# Fitting a minibinder to a polyketide cyclase family protein

A tryptophan stands on a target helix among arginines and a lysine, offering a broad aromatic surface in positively charged surroundings. Beside it, a set of strands forms the rest of the site. The target is an actinomycete protein of the polyketide cyclase / dehydrase and lipid transport family, possibly a single domain of it.

Target sequence: MPDIDVVDSTWICARPAVVAAMVADPVNWRRWWPELDLLPDEWRGDRGMRWTVRADSSGNSGSMEVWLEPALDGVVLHYFLRLDAAGGRPMTRRRRVRLSDVHRRRAKRSFWALADQLDPGRWTRVGAPRG

Starting binder, 90 residues: MEEKEKKRWEIIDEVEKIFEEVMKEQGLTKEFKGEPYYRFIINQLEAFVEAGIPLSKELINFDLDAKTLEELRKRFDELAEKLIEEAKKQ

A model of the two together, with the target as the first chain:
């Protein structure tokens, strides 16, 4: 079981090819994951891609993956981050939870920003009037 | 946008809480959290509550029976109505 283990999903109302192009663009990786030293290691077309994480800001290393699942009129962007501490020393449970949550929240903000960019009307309250 | 992000996190927390409460009441295990589609289901419920995007019957029916789906829809309809009423006070 990895020390940091993030699983997240974000709905994006856009065509799979459009989302995949955004995910494959290295400019976006630096915006979304500025603290990760990423080496792309598998491109999966409209299904997403995989990276080796050489280091995060604390020296943890491992893998990262985006899987794009077509659904309804858009995609679910599934995000996976699995990192282990350097030196083989296990983290405490409290530290694992805290660091995983930090990574999860940072990634989620970036995916919400992407969703808003690709569908500006997405963020509308159910039935709420505007104006 | 600090306000929008705070609201989004609160909605996600409430959606996850409701989903887990209904699953527990129906005797379904937490092992759903390890399934690839658990996060998809949570995100679909989140989108319904946040943006009014209709849920597909087939997507909600994955690994869930009709009774469980009816309870989820009831709970999430109540949450959505509550959020609409809150928005009207602004």
């Amino acid at each position: 079981m990895p020390d940091i283990d993030v699983v997240d999903s974000t709905w994006i109302c856009a065509r799979p090819a459009v989302v995949a192009a955004m995910v494959a663009d290295p400019v976006n990786w630096r915006r979304w994951w500025p603290e990760l030293d990423l080496l792309p290691d598998e491109w999966r077309g409209d299904r997403g891609m995989r990276w080796t994480v050489r280091a995060d800001s604390s020296g943890n290393s491992g893998s990262m993956e985006v899987w794009l699942e077509p659904a309804l009129d858009g995609v679910v962007l599934h995000y996976f981050l699995r990192l282990d501490a350097a030196g083989g020393r296990p983290m405490t449970r409290r530290r694992r939870v805290r660091l995983s949550d930090v990574h999860r929240r940072r990634a989620k903000r970036s995916f919400w920003a992407l969703a808003d960019q690709l569908d500006p009307g997405r963020w509308t309250r159910v039935g709420a009037p505007r104006g | 946008m600090e306000e929008k992000e705070k609201k989004r996190w609160e909605i996600i927390d409430e959606v996850e809480k409701i989903f887990e409460e209904v699953m527990k009441e129906q005797g379904l295990t937490k092992e759903f959290k390890g399934e690839p589609y658990y996060r998809f289901i949570i995100n679909q419920l989140e989108a319904f509550v946040e943006a009014g995007i209709p849920l597909s019957k087939e997507l909600i029916n994955f690994d869930l029976d009709a009774k469980t789906l009816e309870e989820l829809r009831k709970r999430f309809d109540e949450l959505a109505e509550k959020l609409i009423e809150e928005a009207k006070k602004q």

Every structure and binding effect described here is a computational prediction, not a measurement. Each mutant is made from the best design so far, called the template, and compared with it. Substitutions are always in the binder.

## Mutant 1

Does I12->D/N43->K/L83->A improve affinity for the target? No, predicted affinity drops sharply.

In the template, binder I12 rests on that tryptophan, target W112, and binder N43 touches target S9, while L83 makes no lasting contact. The mutant cannot be placed reliably. Replacing a hydrophobic partner of the tryptophan with a charge is a plausible cause, but the substitutions cannot be separated.

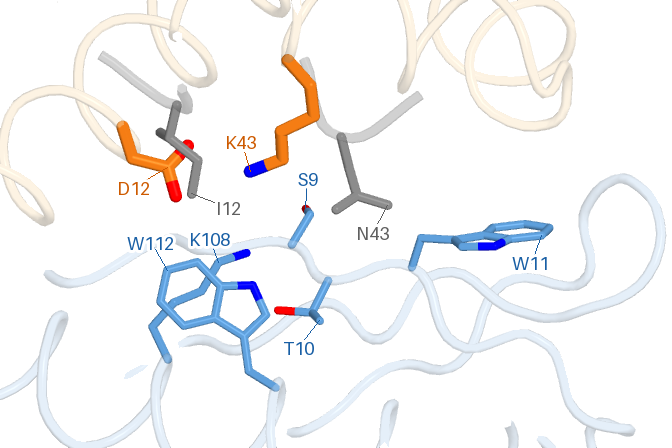
N43->K and I12->D on the template's pose near target S9 and W112, with old side chains gray, new ones orange and target residues blue. In every panel, a dashed line is a polar contact in that particular model; the text goes by what most predictions agree on, which may be fewer bonds.

## Mutant 2

Would dropping K4->F from the panel mean missing a better binder? No, it is predicted to bind about the same.

On the binder's first helix, K4 pairs with target D116 and leans on target W123. In a shifted pose, phenylalanine keeps only the tryptophan contact. The salt bridge appears dispensable, at least with an aromatic replacement.

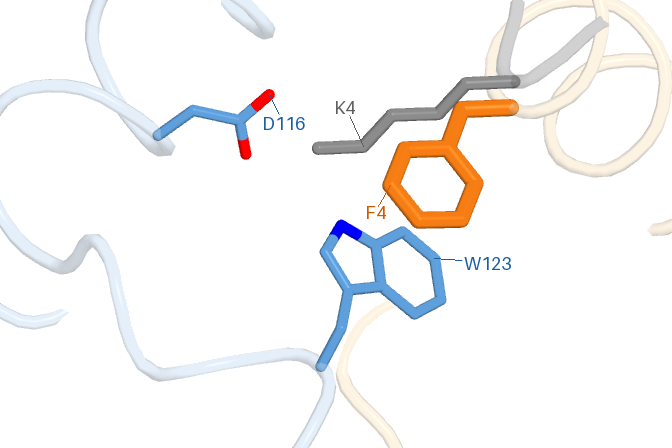
K4->F with target D116 and W123.

## Mutant 3

Should K4->H/F48->M/E50->Q be considered a downgrade from the template? Yes, a predicted downgrade.

Histidine gives up target D116 but hydrogen-bonds to target W123, and neither residue at 48 holds a steady contact. Glutamine at 50, on the third helix, still touches W123 but loses the salt bridge to target R122. Since mutant 2 tolerates losing the D116 pairing, the R122 bridge is the likelier suspect.

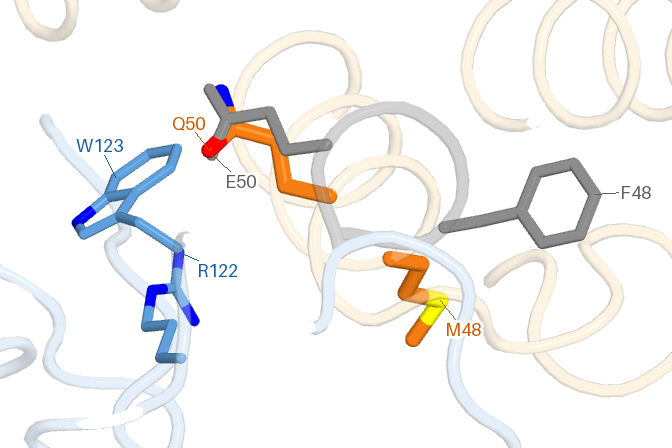
E50->Q and F48->M with target R122 and W123.

## Mutant 4

Does E31->K raise affinity? Yes, predicted affinity improves greatly, and this becomes the template.

Position 31, on the second helix, has no stable target contact before or after, so the effect seems indirect. The pose shifts: binder F48 settles on target W11 and binder E50 hydrogen-bonds to target W112, while binder K4 and R8 leave target W123. The contacts do not reveal why the charge reversal causes this.

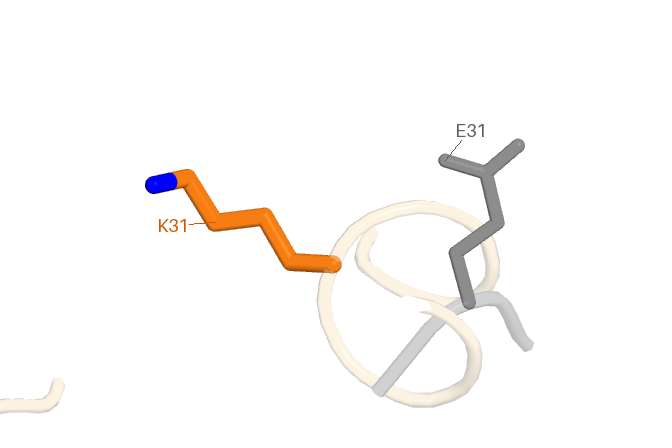
E31->K, with the old binder laid onto the new pose and no target residue close enough to draw.

## Mutant 5

Would setting aside K4->S/W9->F/E50->R cost us a better binder? No, drop it; predicted binding declines steeply.

No dependable pose emerges. In the template, binder K4 pairs with target D116, binder W9 spreads over target R105, K108 and W112, and binder E50 engages target W112 and R122. Shortening the lysine, shrinking the ring and bringing arginine toward arginine could each contribute.

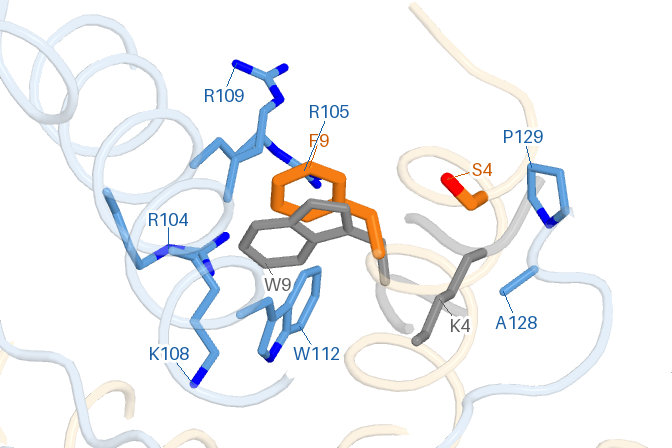
W9->F and K4->S with target R105, K108, R109 and W112.

## Mutant 6

Is K7->R/A47->L/D63->L a step down? Yes, a large one in the prediction.

Of these binder residues, only A47 has steady target partners, S9 and T10 on a strand. The mutant's placement is uncertain. Leucine may be too bulky where a methyl group fits, though the other substitutions could also be responsible.

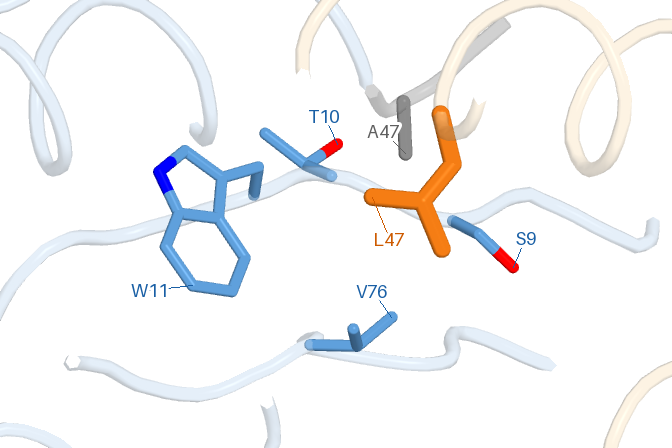
A47->L with target S9, T10, W11 and V76.

## Mutant 7

Can N43->A improve affinity? Yes, predicted affinity improves, and the substitution joins the template.

Asparagine hydrogen-bonds to the backbone of target V7, whereas alanine nestles against target V7 and D8. As the pose adjusts, binder R39 leaves the like-charged target R104 and pairs with target D5, and binder F40 reaches V7. The smaller side chain probably lets the third helix seat better on the strand.

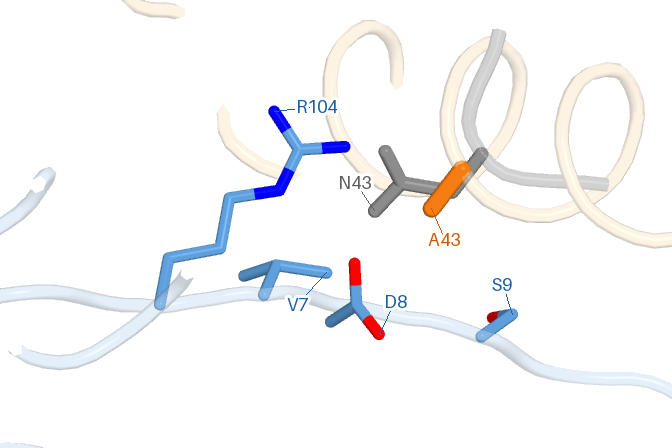
N43->A with target V7, D8, S9 and R104.

## Mutant 8

If E58->Y were left out, would a better binder be missed? No, modelled binding is about the same.

The loop glutamate has no regular partner, and tyrosine reaches target L72. This extra hydrophobic contact between loops apparently adds little.

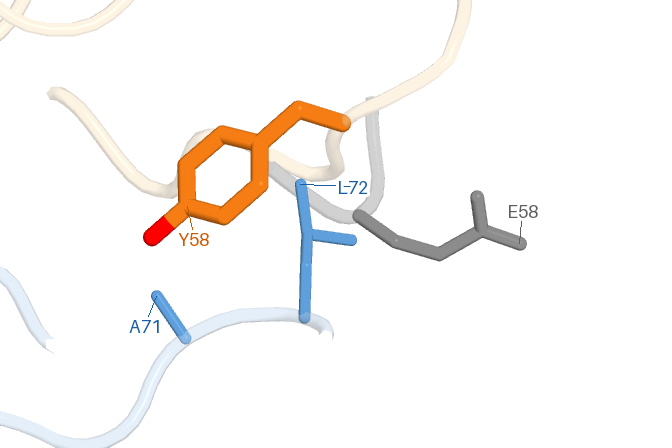
E58->Y near target A71 and L72, with the old binder laid onto the new pose.

## Mutant 9

Does I12->E/A43->L/A51->I count as a downgrade? Yes, a severe predicted downgrade.

Binder position 12 trades target W112 for salt bridges to target R104 and K108, while approaching the acidic target D8. Position 43 moves from target V7 and D8 to T10, W11 and V76, and position 51 from target W11 to R122. Binder E16 and R39 lose their salt bridges. Enlarging two alanines may dislodge the helix, though no substitution is isolated.

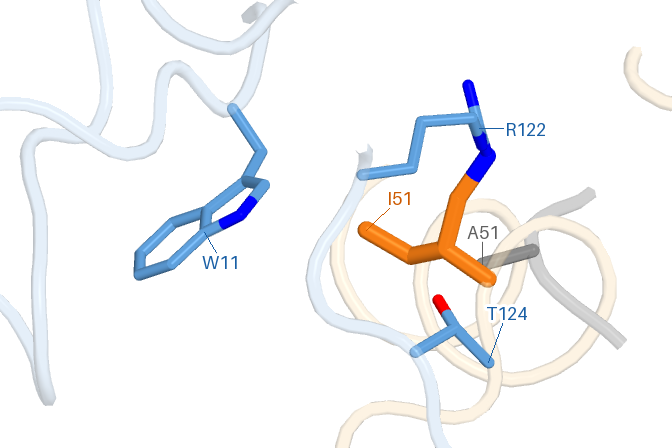
A51->I near target W11, R122 and T124, with the old binder laid onto the new pose.

## Mutant 10

Does P54->F strengthen binding? No, computed affinity falls a long way.

The loop proline touches target R130, while phenylalanine finds no steady partner. Binder E50 also loses target R122. Proline's rigidity may hold the loop and the neighboring helix end in position.

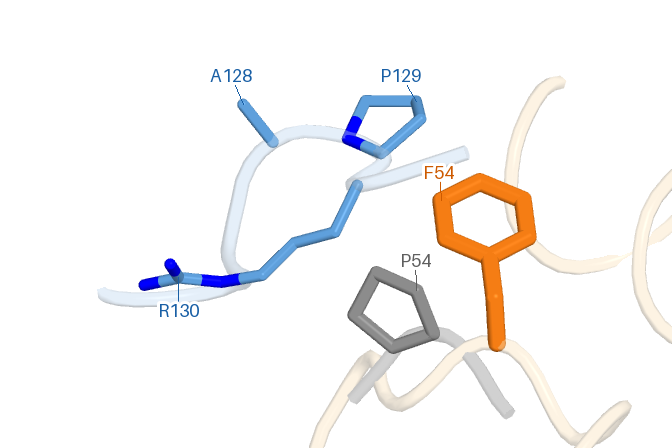
P54->F with target A128, P129 and R130.

## Mutant 11

Would discarding R39->K/E46->R/A47->L forfeit a better binder? No, predicted binding is far weaker.

Lysine at 39 keeps the backbone hydrogen bond to target D5 but not the salt bridge. At 46, attraction to target R104 becomes a meeting of like charges. Leucine at 47 moves from target S9 and T10 to W11 and V76, and binder F40 loses target V7 and H78. Repulsion and crowding may share the blame.

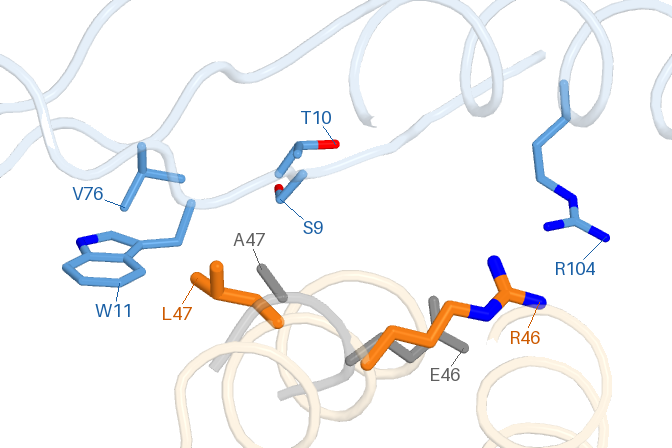
A47->L and E46->R with target S9, T10, W11, V76 and R104.

## Mutant 12

Should R39->L/E50->K/I84->V be rated below the template? Yes, far below in predicted binding.

Leucine forfeits both polar links to target D5 and only brushes the strand. Lysine at 50 abandons target W112 and R122 for D116 and W123. Position 84, which grazed target G127, now touches V126. These new contacts seem poor compensation for two lost charge pairs, although individual costs are unknown.

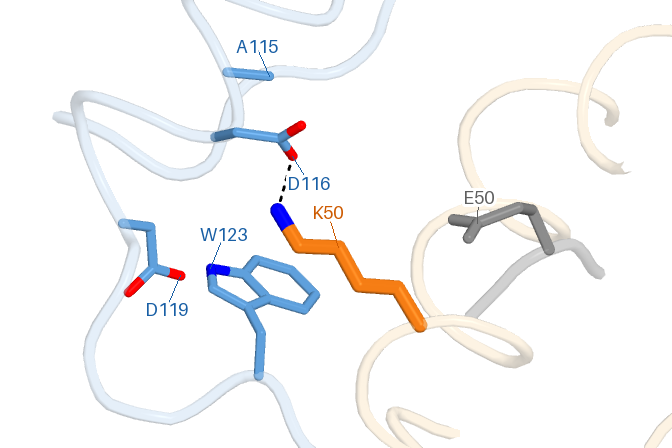
E50->K near target D116 and W123, with the old binder laid onto the new pose.

## Mutant 13

Is affinity improved by E46->D? No, predicted affinity is steady.

The shorter acid keeps the salt bridge to target R104 and escapes the like charge of target D8, while binder E5 stops resting on target R109. Charge seems to matter more than length here.

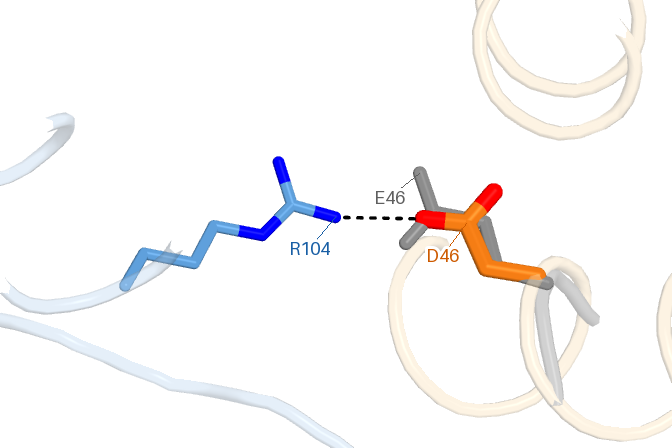
E46->D with target R104.

## Mutant 14

Would omitting S56->Q mean overlooking a better binder? No, it is expected to bind about as well.

Neither polar side chain at this loop position keeps hold of the target, which probably explains the indifference.

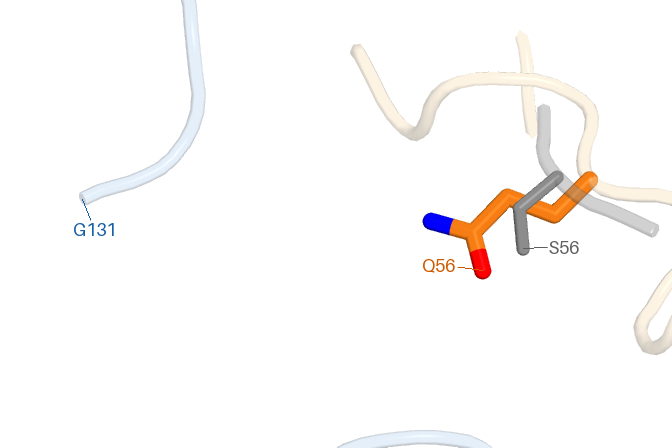
S56->Q with target G131.

## Mutant 15

Is Q44->K/F48->L/R73->K a downgrade? No, a predicted upgrade, and all three substitutions enter the template.

Lysine at 44 retains glutamine's contact with target H78 and adds a salt bridge to target E69. Leucine at 48 only grazes target W11 and V76, where phenylalanine packed, and position 73 stays without a steady partner. The new charge pair is an attractive explanation, but it is not tested alone.

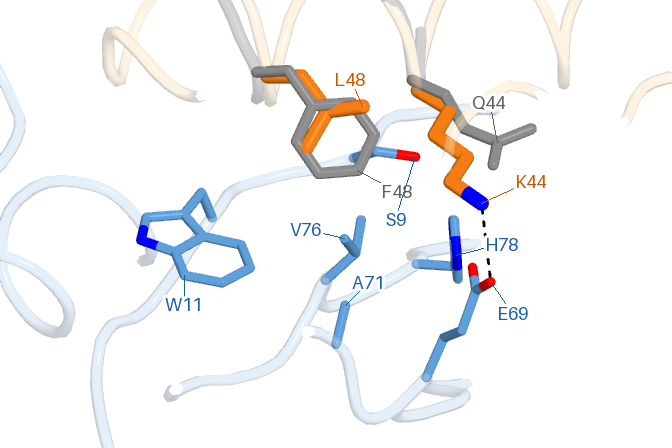
Q44->K and F48->L with target W11, E69, V76 and H78.

## Mutant 16

Does G52->D tighten binding? No, computed affinity holds level.

The loop glycine skims target V126, and aspartate skims target R125 without forming a salt bridge. Binder I84 loses target P129, at no evident net cost.

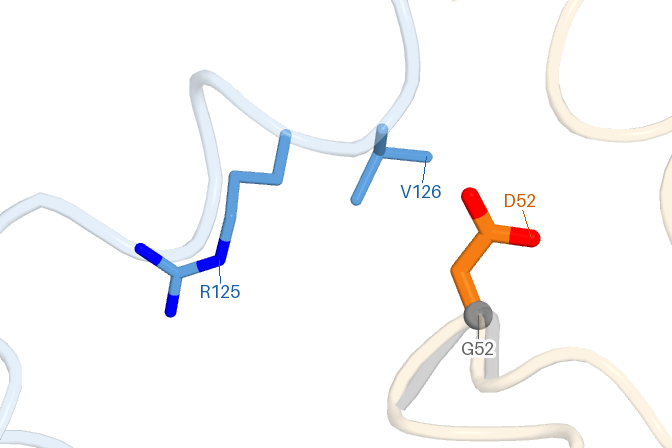
G52->D with target R125 and V126.

## Mutant 17

Would removing A47->E from the panel lose a better binder? No, drop it; predicted binding declines heavily.

Alanine sits against target S9 and T10. Glutamate finds no lasting contact, and the binder adopts a different pose. Together with the two leucine-bearing mutants, this single substitution suggests there is room for little more than a methyl group.

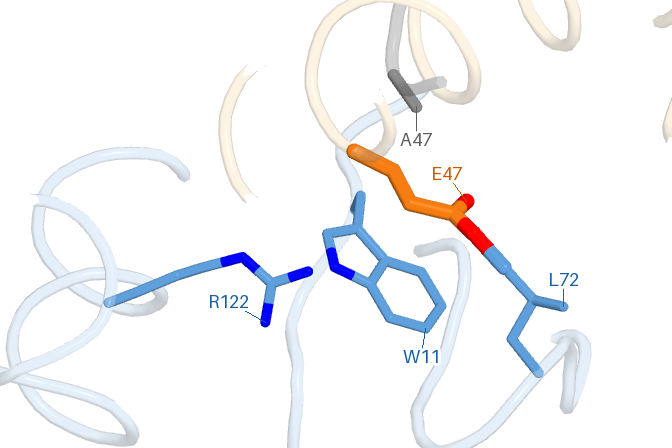
A47->E near target W11, L72 and R122, with the old binder laid onto the new pose.

## Mutant 18

Should L48->N be considered a step backward? Yes, a large predicted step backward.

Leucine lightly touches target W11 and V76, and asparagine only V76. Some contacts appear elsewhere, but binder E50 loses target R122, binder W9 leaves target R104, and binder R39 stops packing on target V7. A polar amide probably suits this hydrophobic patch poorly, and may also unsettle the binder's helix.

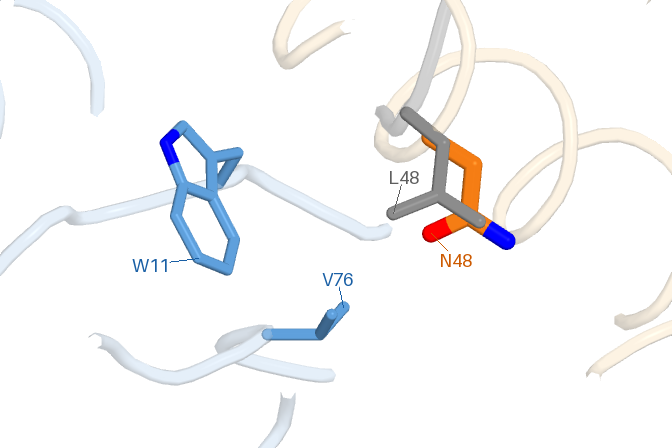
L48->N with target W11 and V76.

## Mutant 19

Does E46->D improve affinity in the present template? No, predicted affinity is again steady.

As in mutant 13, aspartate preserves the bridge to target R104 and avoids target D8. This time binder I84 slips off target P129. Either acid appears to serve.

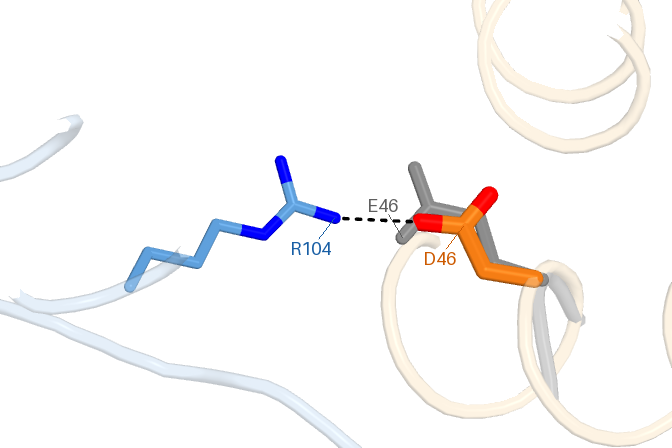
E46->D with target R104.

## What the target wants

The best design is mutant 15, carrying E31->K/N43->A/Q44->K/F48->L/R73->K. It is predicted to bind far better than the start, through a confidently modelled interface.

Final binder: MEEKEKKRWEIIDEVEKIFEEVMKEQGLTKKFKGEPYYRFIIAKLEALVEAGIPLSKELINFDLDAKTLEELKKRFDELAEKLIEEAKKQ

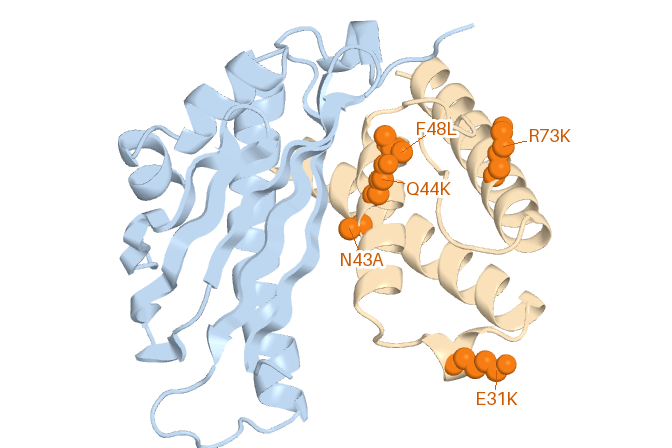
The final complex, with the target pale blue, the binder pale orange and side chains that differ from the start as orange spheres.

Against the target's helices, the predictions favor keeping binder W9 and I12 as hydrophobic cover for W112, with acids facing the arginines: binder E16 and either acid at 46 for R104, and binder E50 for R122. Binder R8 pairs with target D116, while position 4 accepts lysine or phenylalanine. Support for W9, I12 and E50 comes from combined substitutions, and E16 and R8 are never varied.

Against the strands, the predictions favor alanine at binder positions 43 and 47, and probably 51. Around these, binder R39 and K44 meet target D5 and E69, binder F40 lies on target W67 and H78, and binder L48 stays near target W11 and V76. Binder P54 and K31 are also favored, the latter without a direct contact. Loop substitutions at 52, 56 and 58 offer little.

The predictions argue against bulk or charge at the strand-facing alanines, a polar amide at 48, and replacing proline 54 with a large ring. More tentatively, they disfavor an acid at 12 and positive charges at 46 or 50.